Redesigning a nanobody against a TusA-related sulfurtransferase

The target was a TusA-related sulfurtransferase from Clostridium gasigenes: MILIDGRGLSCPQPVVLTKKGLVEDKKGIDILVDCNTAKQNIIRYCEGVGYKVTIESKDEDILLKIRK

The starting nanobody, numbered sequentially along its chain, was: QVQLVESGGGLVQAGGSLRLSCAVSGRIPSNSLPGWFRQAPGKEREFVATILWDVDVPLYADSVKGRFTISRDTAKNMVFLQMNSLKIEDTALYYCAVEELGGIYYVDDPEDYDYWGQGTQVTVSS

Co-folded model of the target and the binder:
């Protein structure tokens, strides 16, 4: 079970960490991001490789729950 | 140095509730991951729940989802576990633990947690 704190990272780092996390746990991961661009890029990648992404707002942050 | 002291354990009938508290002494970094583990006699420690210290991002073991709620009070340096609908199989020694690493967290692996309390006993009777 993996949680990634991807806040404060430059593009494309949140997507890179998402890919690495999904290699380590193919059932899915959670990642926290702080901007809409990172969110959209992660959703595009994950849906392109067969994962579903659930979004939860955490004040100014965005939690992405990624499951197959 | 961080020290953890659990409290709130006890004897409760099945279907009942308990609230565990963990008092954290010392400074908790904002990127900390406090959590709860439990150990029944003759078994390995198992993950119960964790929450990110600086933002409300809780994660739960499947066996406790919907019954247990983890929370924290950053002003009082405390972590809580509200346990509802308790079952006999929830009987265990409950440990508070903290991981101080940033970035990627293996939240359910006890080997990744840096600090541990001494535990508080929860006993659920029929």
């Amino acid at each position: 079970m993996i949680l990634i704190d991807g806040r404060g990272l430059s593009c494309p780092q949140p997507v890179v960490l998402t890919k690495k996390g999904l290699v380590e746990d193919k059932k899915g991961i959670d990642i926290l991001v702080d901007c809409n661009t990172a969110k959209q890029n992660i959703i595009r990648y994950c849906e392109g490789v067969g994962y579903k992404v659930t979004i939860e707002s955490k004040d100014e942050d965005i939690l992405l729950k990624i499951r197959k | 140095q961080v020290q953890l002291v659990e409290s709130g354990g006890g004897l409760v009938q099945a279907g009942g509730s308990l609230r565990l508290s963990c008092a954290v002494s010392g400074r908790i970094p904002s990127n900390s991951l406090p959590g709860w583990f439990r150990q029944a006699p003759g078994k390995e420690r198992e993950f119960v729940a964790t929450i990110l210290w600086d933002v409300d991002v809780p994660l739960y073991a499947d066996s406790v989802k919907g019954r247990f709620t983890i929370s924290r009070d950053t002003a009082k340096n405390m972590v809580f576990l509200q346990m509802n609908s308790l079952k006999i199989e929830d009987t265990a020694l409950y440990y508070c633990a903290v991981e101080e690493l940033g970035g990627i967290y293996y939240v359910d692996d006890p080997e990744d947690y840096d600090y541990w309390g001494q535990g508080t006993q929860v006993t659920v009777s029929s």

All structures and outcomes here were computed, and none was checked by experiment.

1. With D54->W in CDR2, the nanobody was predicted to bind far more weakly. The aspartate had formed a salt bridge with the target's R7, whereas the tryptophan design could not be placed reliably on the target. A bulky, uncharged ring may have been a poor substitute for a small acid. The starting sequence remained the working design.

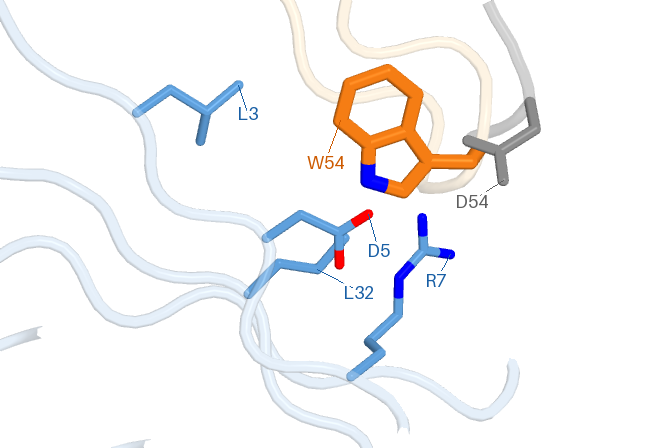
D54->W laid onto the earlier pose, with the old side chain gray, the new one orange and target residues L3, D5, R7 and L32 blue. Each close-up shows one of several predicted models, with close polar atoms joined by dashes; the description keeps to bonds found in a majority of the models.

2. L59->H, also in CDR2, gave tighter predicted binding and entered the working design. Leucine had touched only the target's M1. Histidine reached L3 and D30 as well and hydrogen-bonded to D30, although the binder's F47 lost contact with M1. A polar ring probably suited this spot, where greasy side chains lay beside an acid.

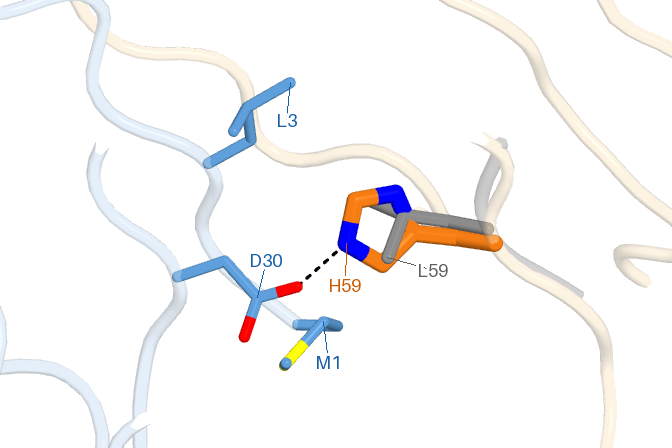
L59->H beside target residues M1, L3 and D30.

3. Y105->R in CDR3 left predicted binding about the same and was set aside. Arginine kept the backbone hydrogen bond to the target's L3 but lacked tyrosine's packing against it. Elsewhere, the binder's G103 lost its bond to target D5, while its I104 gained contact with target I2 and K20. Gains and losses may have cancelled.

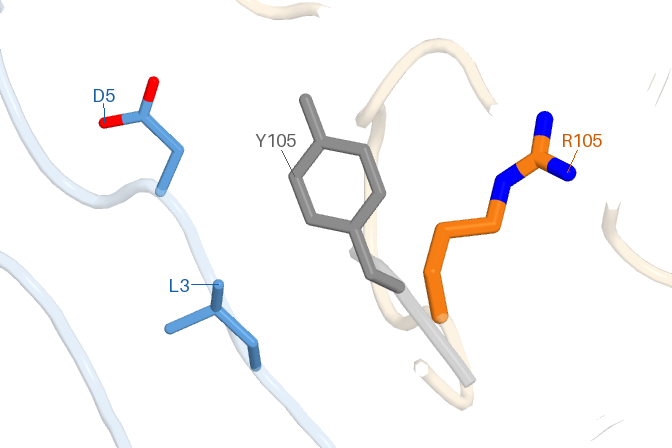
Y105->R near the target's L3 and D5.

4. The CDR3 combination L101->F + Y105->R + Y106->R + D112->R was predicted to bind more tightly and became the working design. R106 lay against the target's I2, as tyrosine had, and added a salt bridge to E24. R105 kept its backbone bond to target L3, while positions 101 and 112 had no lasting target contact before or after. The new charge pair may have helped, but no single replacement could be credited.

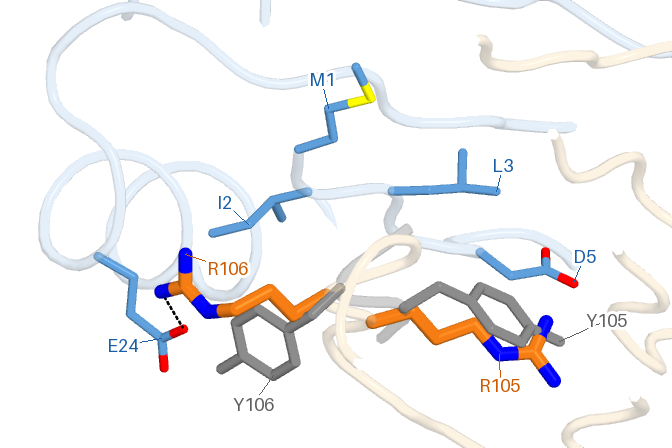
Y105->R and Y106->R with target residues M1, I2, L3, D5 and E24.

5. Predicted binding became much weaker with P29->L in CDR1, so proline stayed. Neither residue made steady contact with the target, yet CDR2 shifted. Its D56 and V57 let go of the target's K58, and its D54 came close to the target's D61. Removing a rigid proline may have altered the loops enough to bring these like charges together.

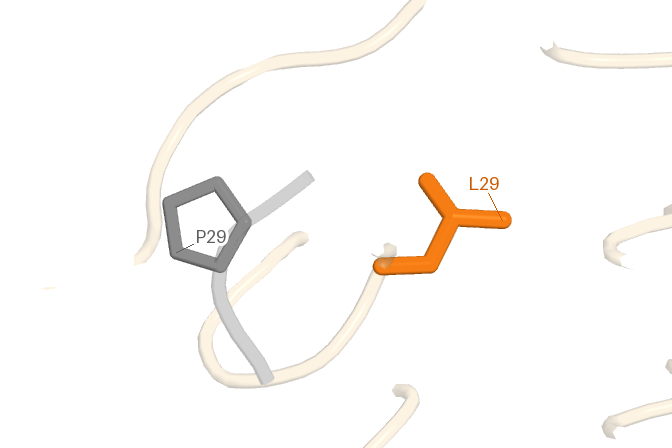
P29->L, with the old binder laid onto the new pose and no target residue close enough to draw.

6. The reversal H59->L was predicted to bind far more weakly, and histidine was retained. Leucine still rested against the target's M1 and L3 but lost both the packing and the hydrogen bond with D30. Together with design 2, this suggested that the polar contact was what set histidine apart.

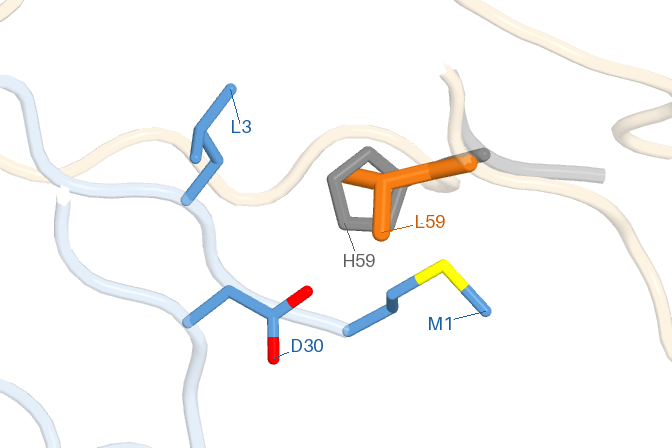
H59->L with the target's M1, L3 and D30.

7. V107->M in CDR3 sharply weakened predicted binding and was dropped. Methionine preserved valine's backbone bond to the target's M1 and its packing against M1 and L3. However, the binder's I104 lost contact with target K20, and its D108 with target M1. The longer, unbranched side chain may have disturbed its neighbors in the loop.

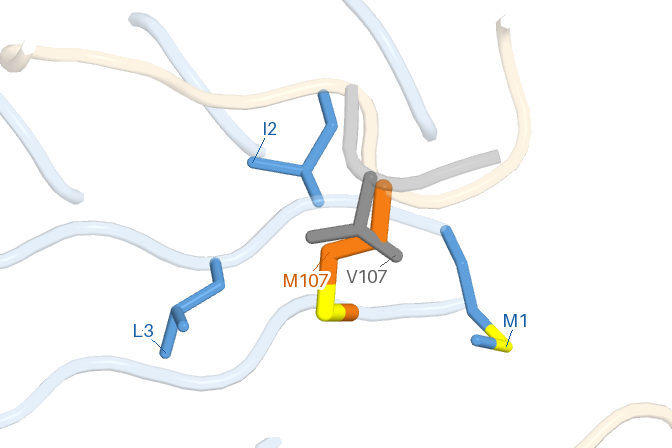
V107->M beside target residues M1, I2 and L3.

8. A design carrying D54->I + V57->P + R106->S + D108->V was predicted to bind much more weakly and was discarded. D54 and R106 had formed salt bridges with the target's R7 and E24, respectively. V57 had leaned on target K58 and L63, and D108 on target M1. No dependable pose emerged after these CDR2 and CDR3 replacements, and their individual effects could not be separated.

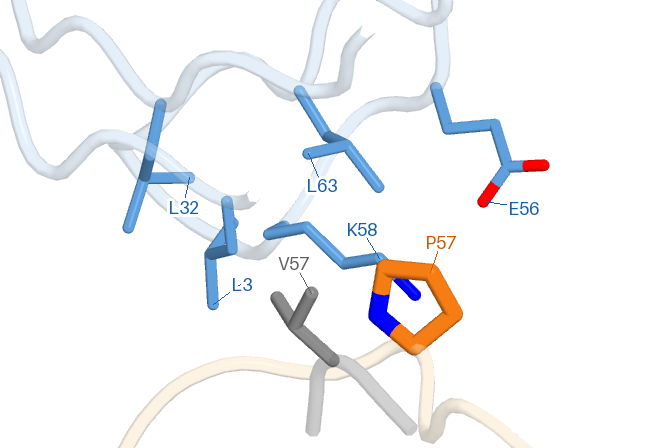
V57->P laid onto the earlier pose, among target residues L3, L32, E56, K58 and L63.

9. R106->K made little difference to predicted binding, so arginine stayed. It had packed against the target's I2 and paired with E24, while lysine only grazed M1, I2 and E24. A steady salt bridge here therefore seemed dispensable, at least when the positive charge remained.

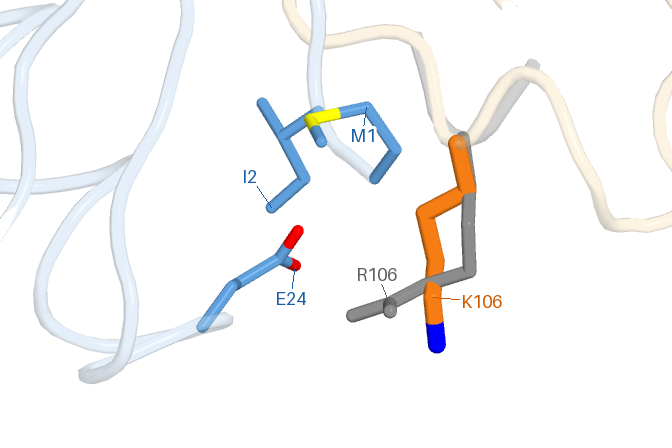
R106->K near the target's M1, I2 and E24.

10. After E99->M in CDR3, the nanobody was predicted to bind more tightly, and the replacement was kept. Neither side chain held a contact with the target. Nearby, though, the binder's F101 settled against target L3 and D5, and its V57 also reached L3, while its R106 gave up the salt bridge to target E24. The benefit was probably indirect, perhaps through a change in how CDR3 sat.

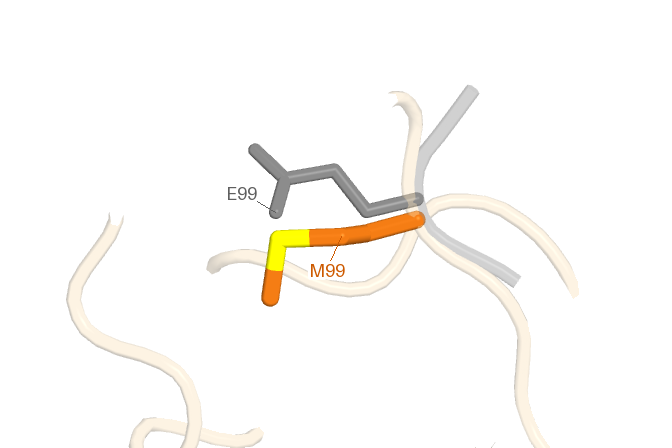
E99->M, with no target residue near enough to be shown.

11. D108->W in CDR3 led to far weaker predicted binding and was not kept. Aspartate had packed against the target's M1 and hydrogen-bonded to its backbone, whereas tryptophan scarcely reached it. The salt bridge from binder R106 to target E24 returned without rescuing the design. The start of the target chain appeared to suit a small polar partner better than a large ring.

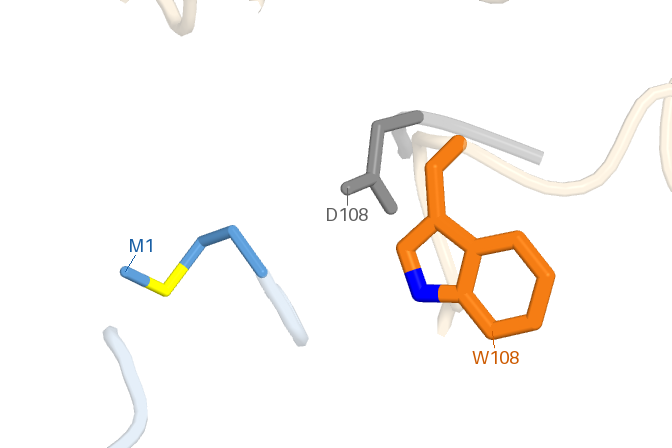
D108->W beside the target's M1.

12. The D54->V design was predicted to bind far more weakly, leaving aspartate in place. Valine traded the salt bridge with the target's R7 for packing against L32 and D61, and the binder's V55 and D56 lost their hold on target K58. As in design 1, a hydrophobic residue fared badly here, possibly because it unsettled CDR2.

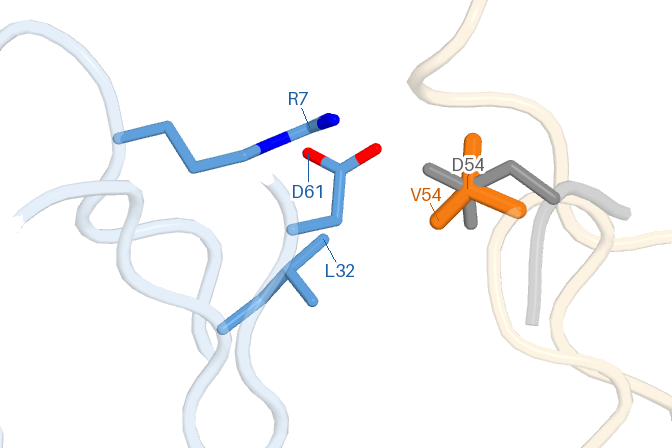
D54->V with target residues R7, L32 and D61, the old binder laid onto the new pose.

13. I104->Y in CDR3 weakened predicted binding and was passed over. Isoleucine had nestled between the target's strand residue I4 and helix residues L17 and K20. Tyrosine lost L17 but reached I2 and G21, hydrogen-bonding to E24 and the G21 backbone. The binder's V57 also came away from target L3 and K58. The added bonds apparently could not replace the fit of a compact aliphatic side chain.

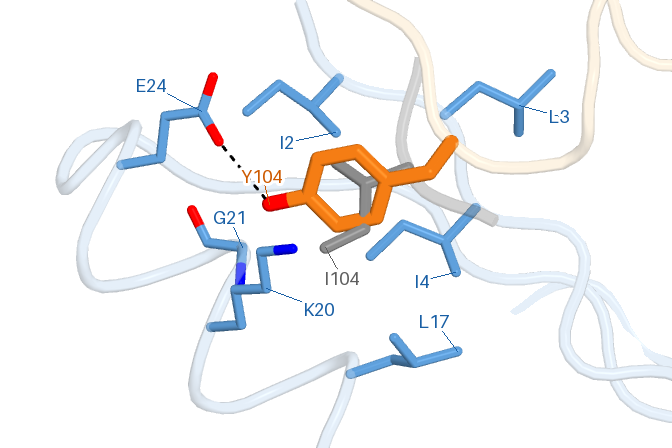
I104->Y among target residues including I2, I4, L17, K20, G21 and E24.

14. P29->L, tried again, was now predicted to bind more tightly and joined the working design. Position 29 still made no steady target contact. The binder's V55 gained packing against target L32, and its D54 lost the salt bridge to target R7, so that bridge was evidently not essential. Only E99->M distinguished this design from design 5, showing that the effect depended on background, though the contacts did not explain why.

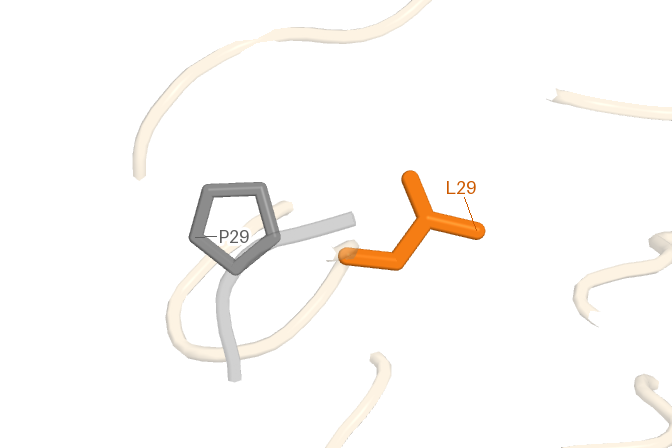
P29->L after laying the old binder onto the new pose, with no target residue within drawing range.

15. With F101->V in CDR3, predicted binding was much weaker, so phenylalanine stayed. Its ring had covered the target's L3, I4 and D5. Valine made no lasting contact, and the backbone bond between binder G103 and target D5 disappeared. Valine was probably too short to reach the strand and support that part of the loop.

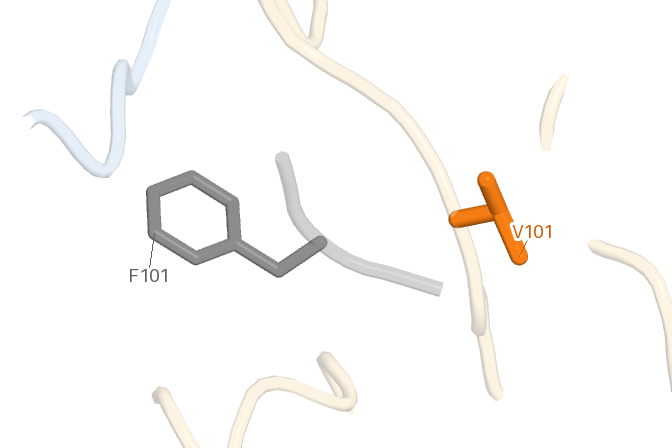
F101->V, with the old binder laid onto the new pose and no target residue drawn.

16. D56->Q + V57->I + R105->M + R106->L was predicted to bind far more weakly and left the working design unchanged. In CDR2, D56 and V57 had held the target's K58, with V57 also touching L63. In CDR3, R105 had bonded to the backbone of target L3, and R106 had engaged target I2 and E24. The new design had no trustworthy pose, so the loss could not be traced to any one replacement.

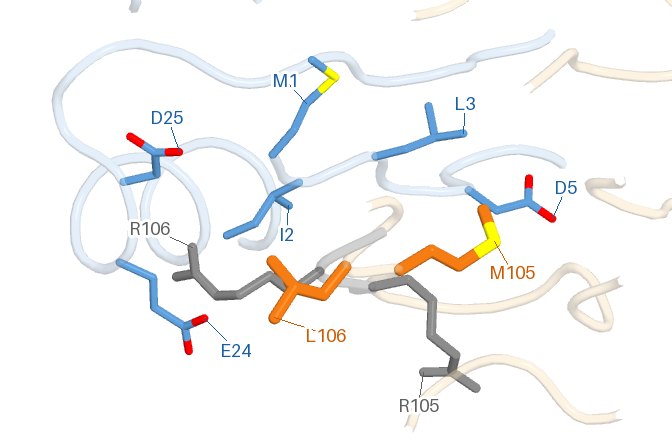
R105->M and R106->L with target residues M1, I2, L3, D5, E24 and D25.

The best overall was design 14, which carried P29->L + L59->H + E99->M + L101->F + Y105->R + Y106->R + D112->R. Its interface was modelled with confidence, and it was predicted to bind far more tightly than the starting nanobody.

Its sequence was: QVQLVESGGGLVQAGGSLRLSCAVSGRILSNSLPGWFRQAPGKEREFVATILWDVDVPHYADSVKGRFTISRDTAKNMVFLQMNSLKIEDTALYYCAVMEFGGIRRVDDPERYDYWGQGTQVTVSS

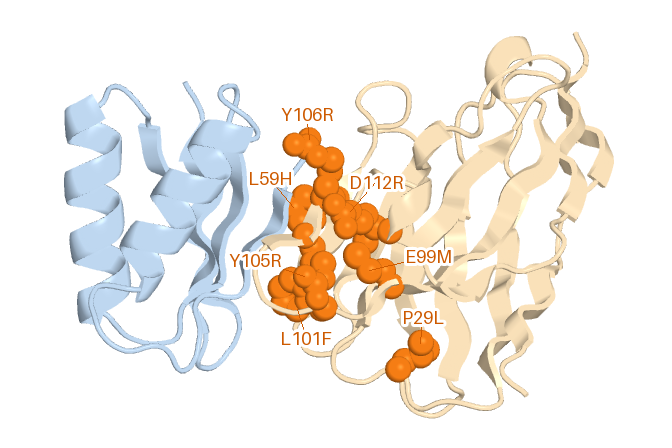
The final complex, with the target pale blue, the binder pale orange and side chains that differ from the start as orange spheres.

The predictions favored a binder whose CDR3 ran along the start of the target chain, with G103, R105 and V107 bonding backbone to backbone with target D5, L3 and M1. Around that pairing, they favored an aromatic ring at 101, a compact aliphatic residue at 104 between the target's strand and helix, valine at 107 and a small acid at 108. In CDR2, they preferred histidine at 59 to reach target D30 and aspartate at 54, with residues 55 to 57 resting on the target's L32, K58 and L63. Position 105 accepted tyrosine or arginine, and 106 arginine or lysine. Away from the interface, methionine at 99 helped, and leucine at 29 helped only alongside it. The predictions argued against hydrophobic residues at 54, leucine at 59, shrinking F101, and extra bulk at 104, 107 or 108.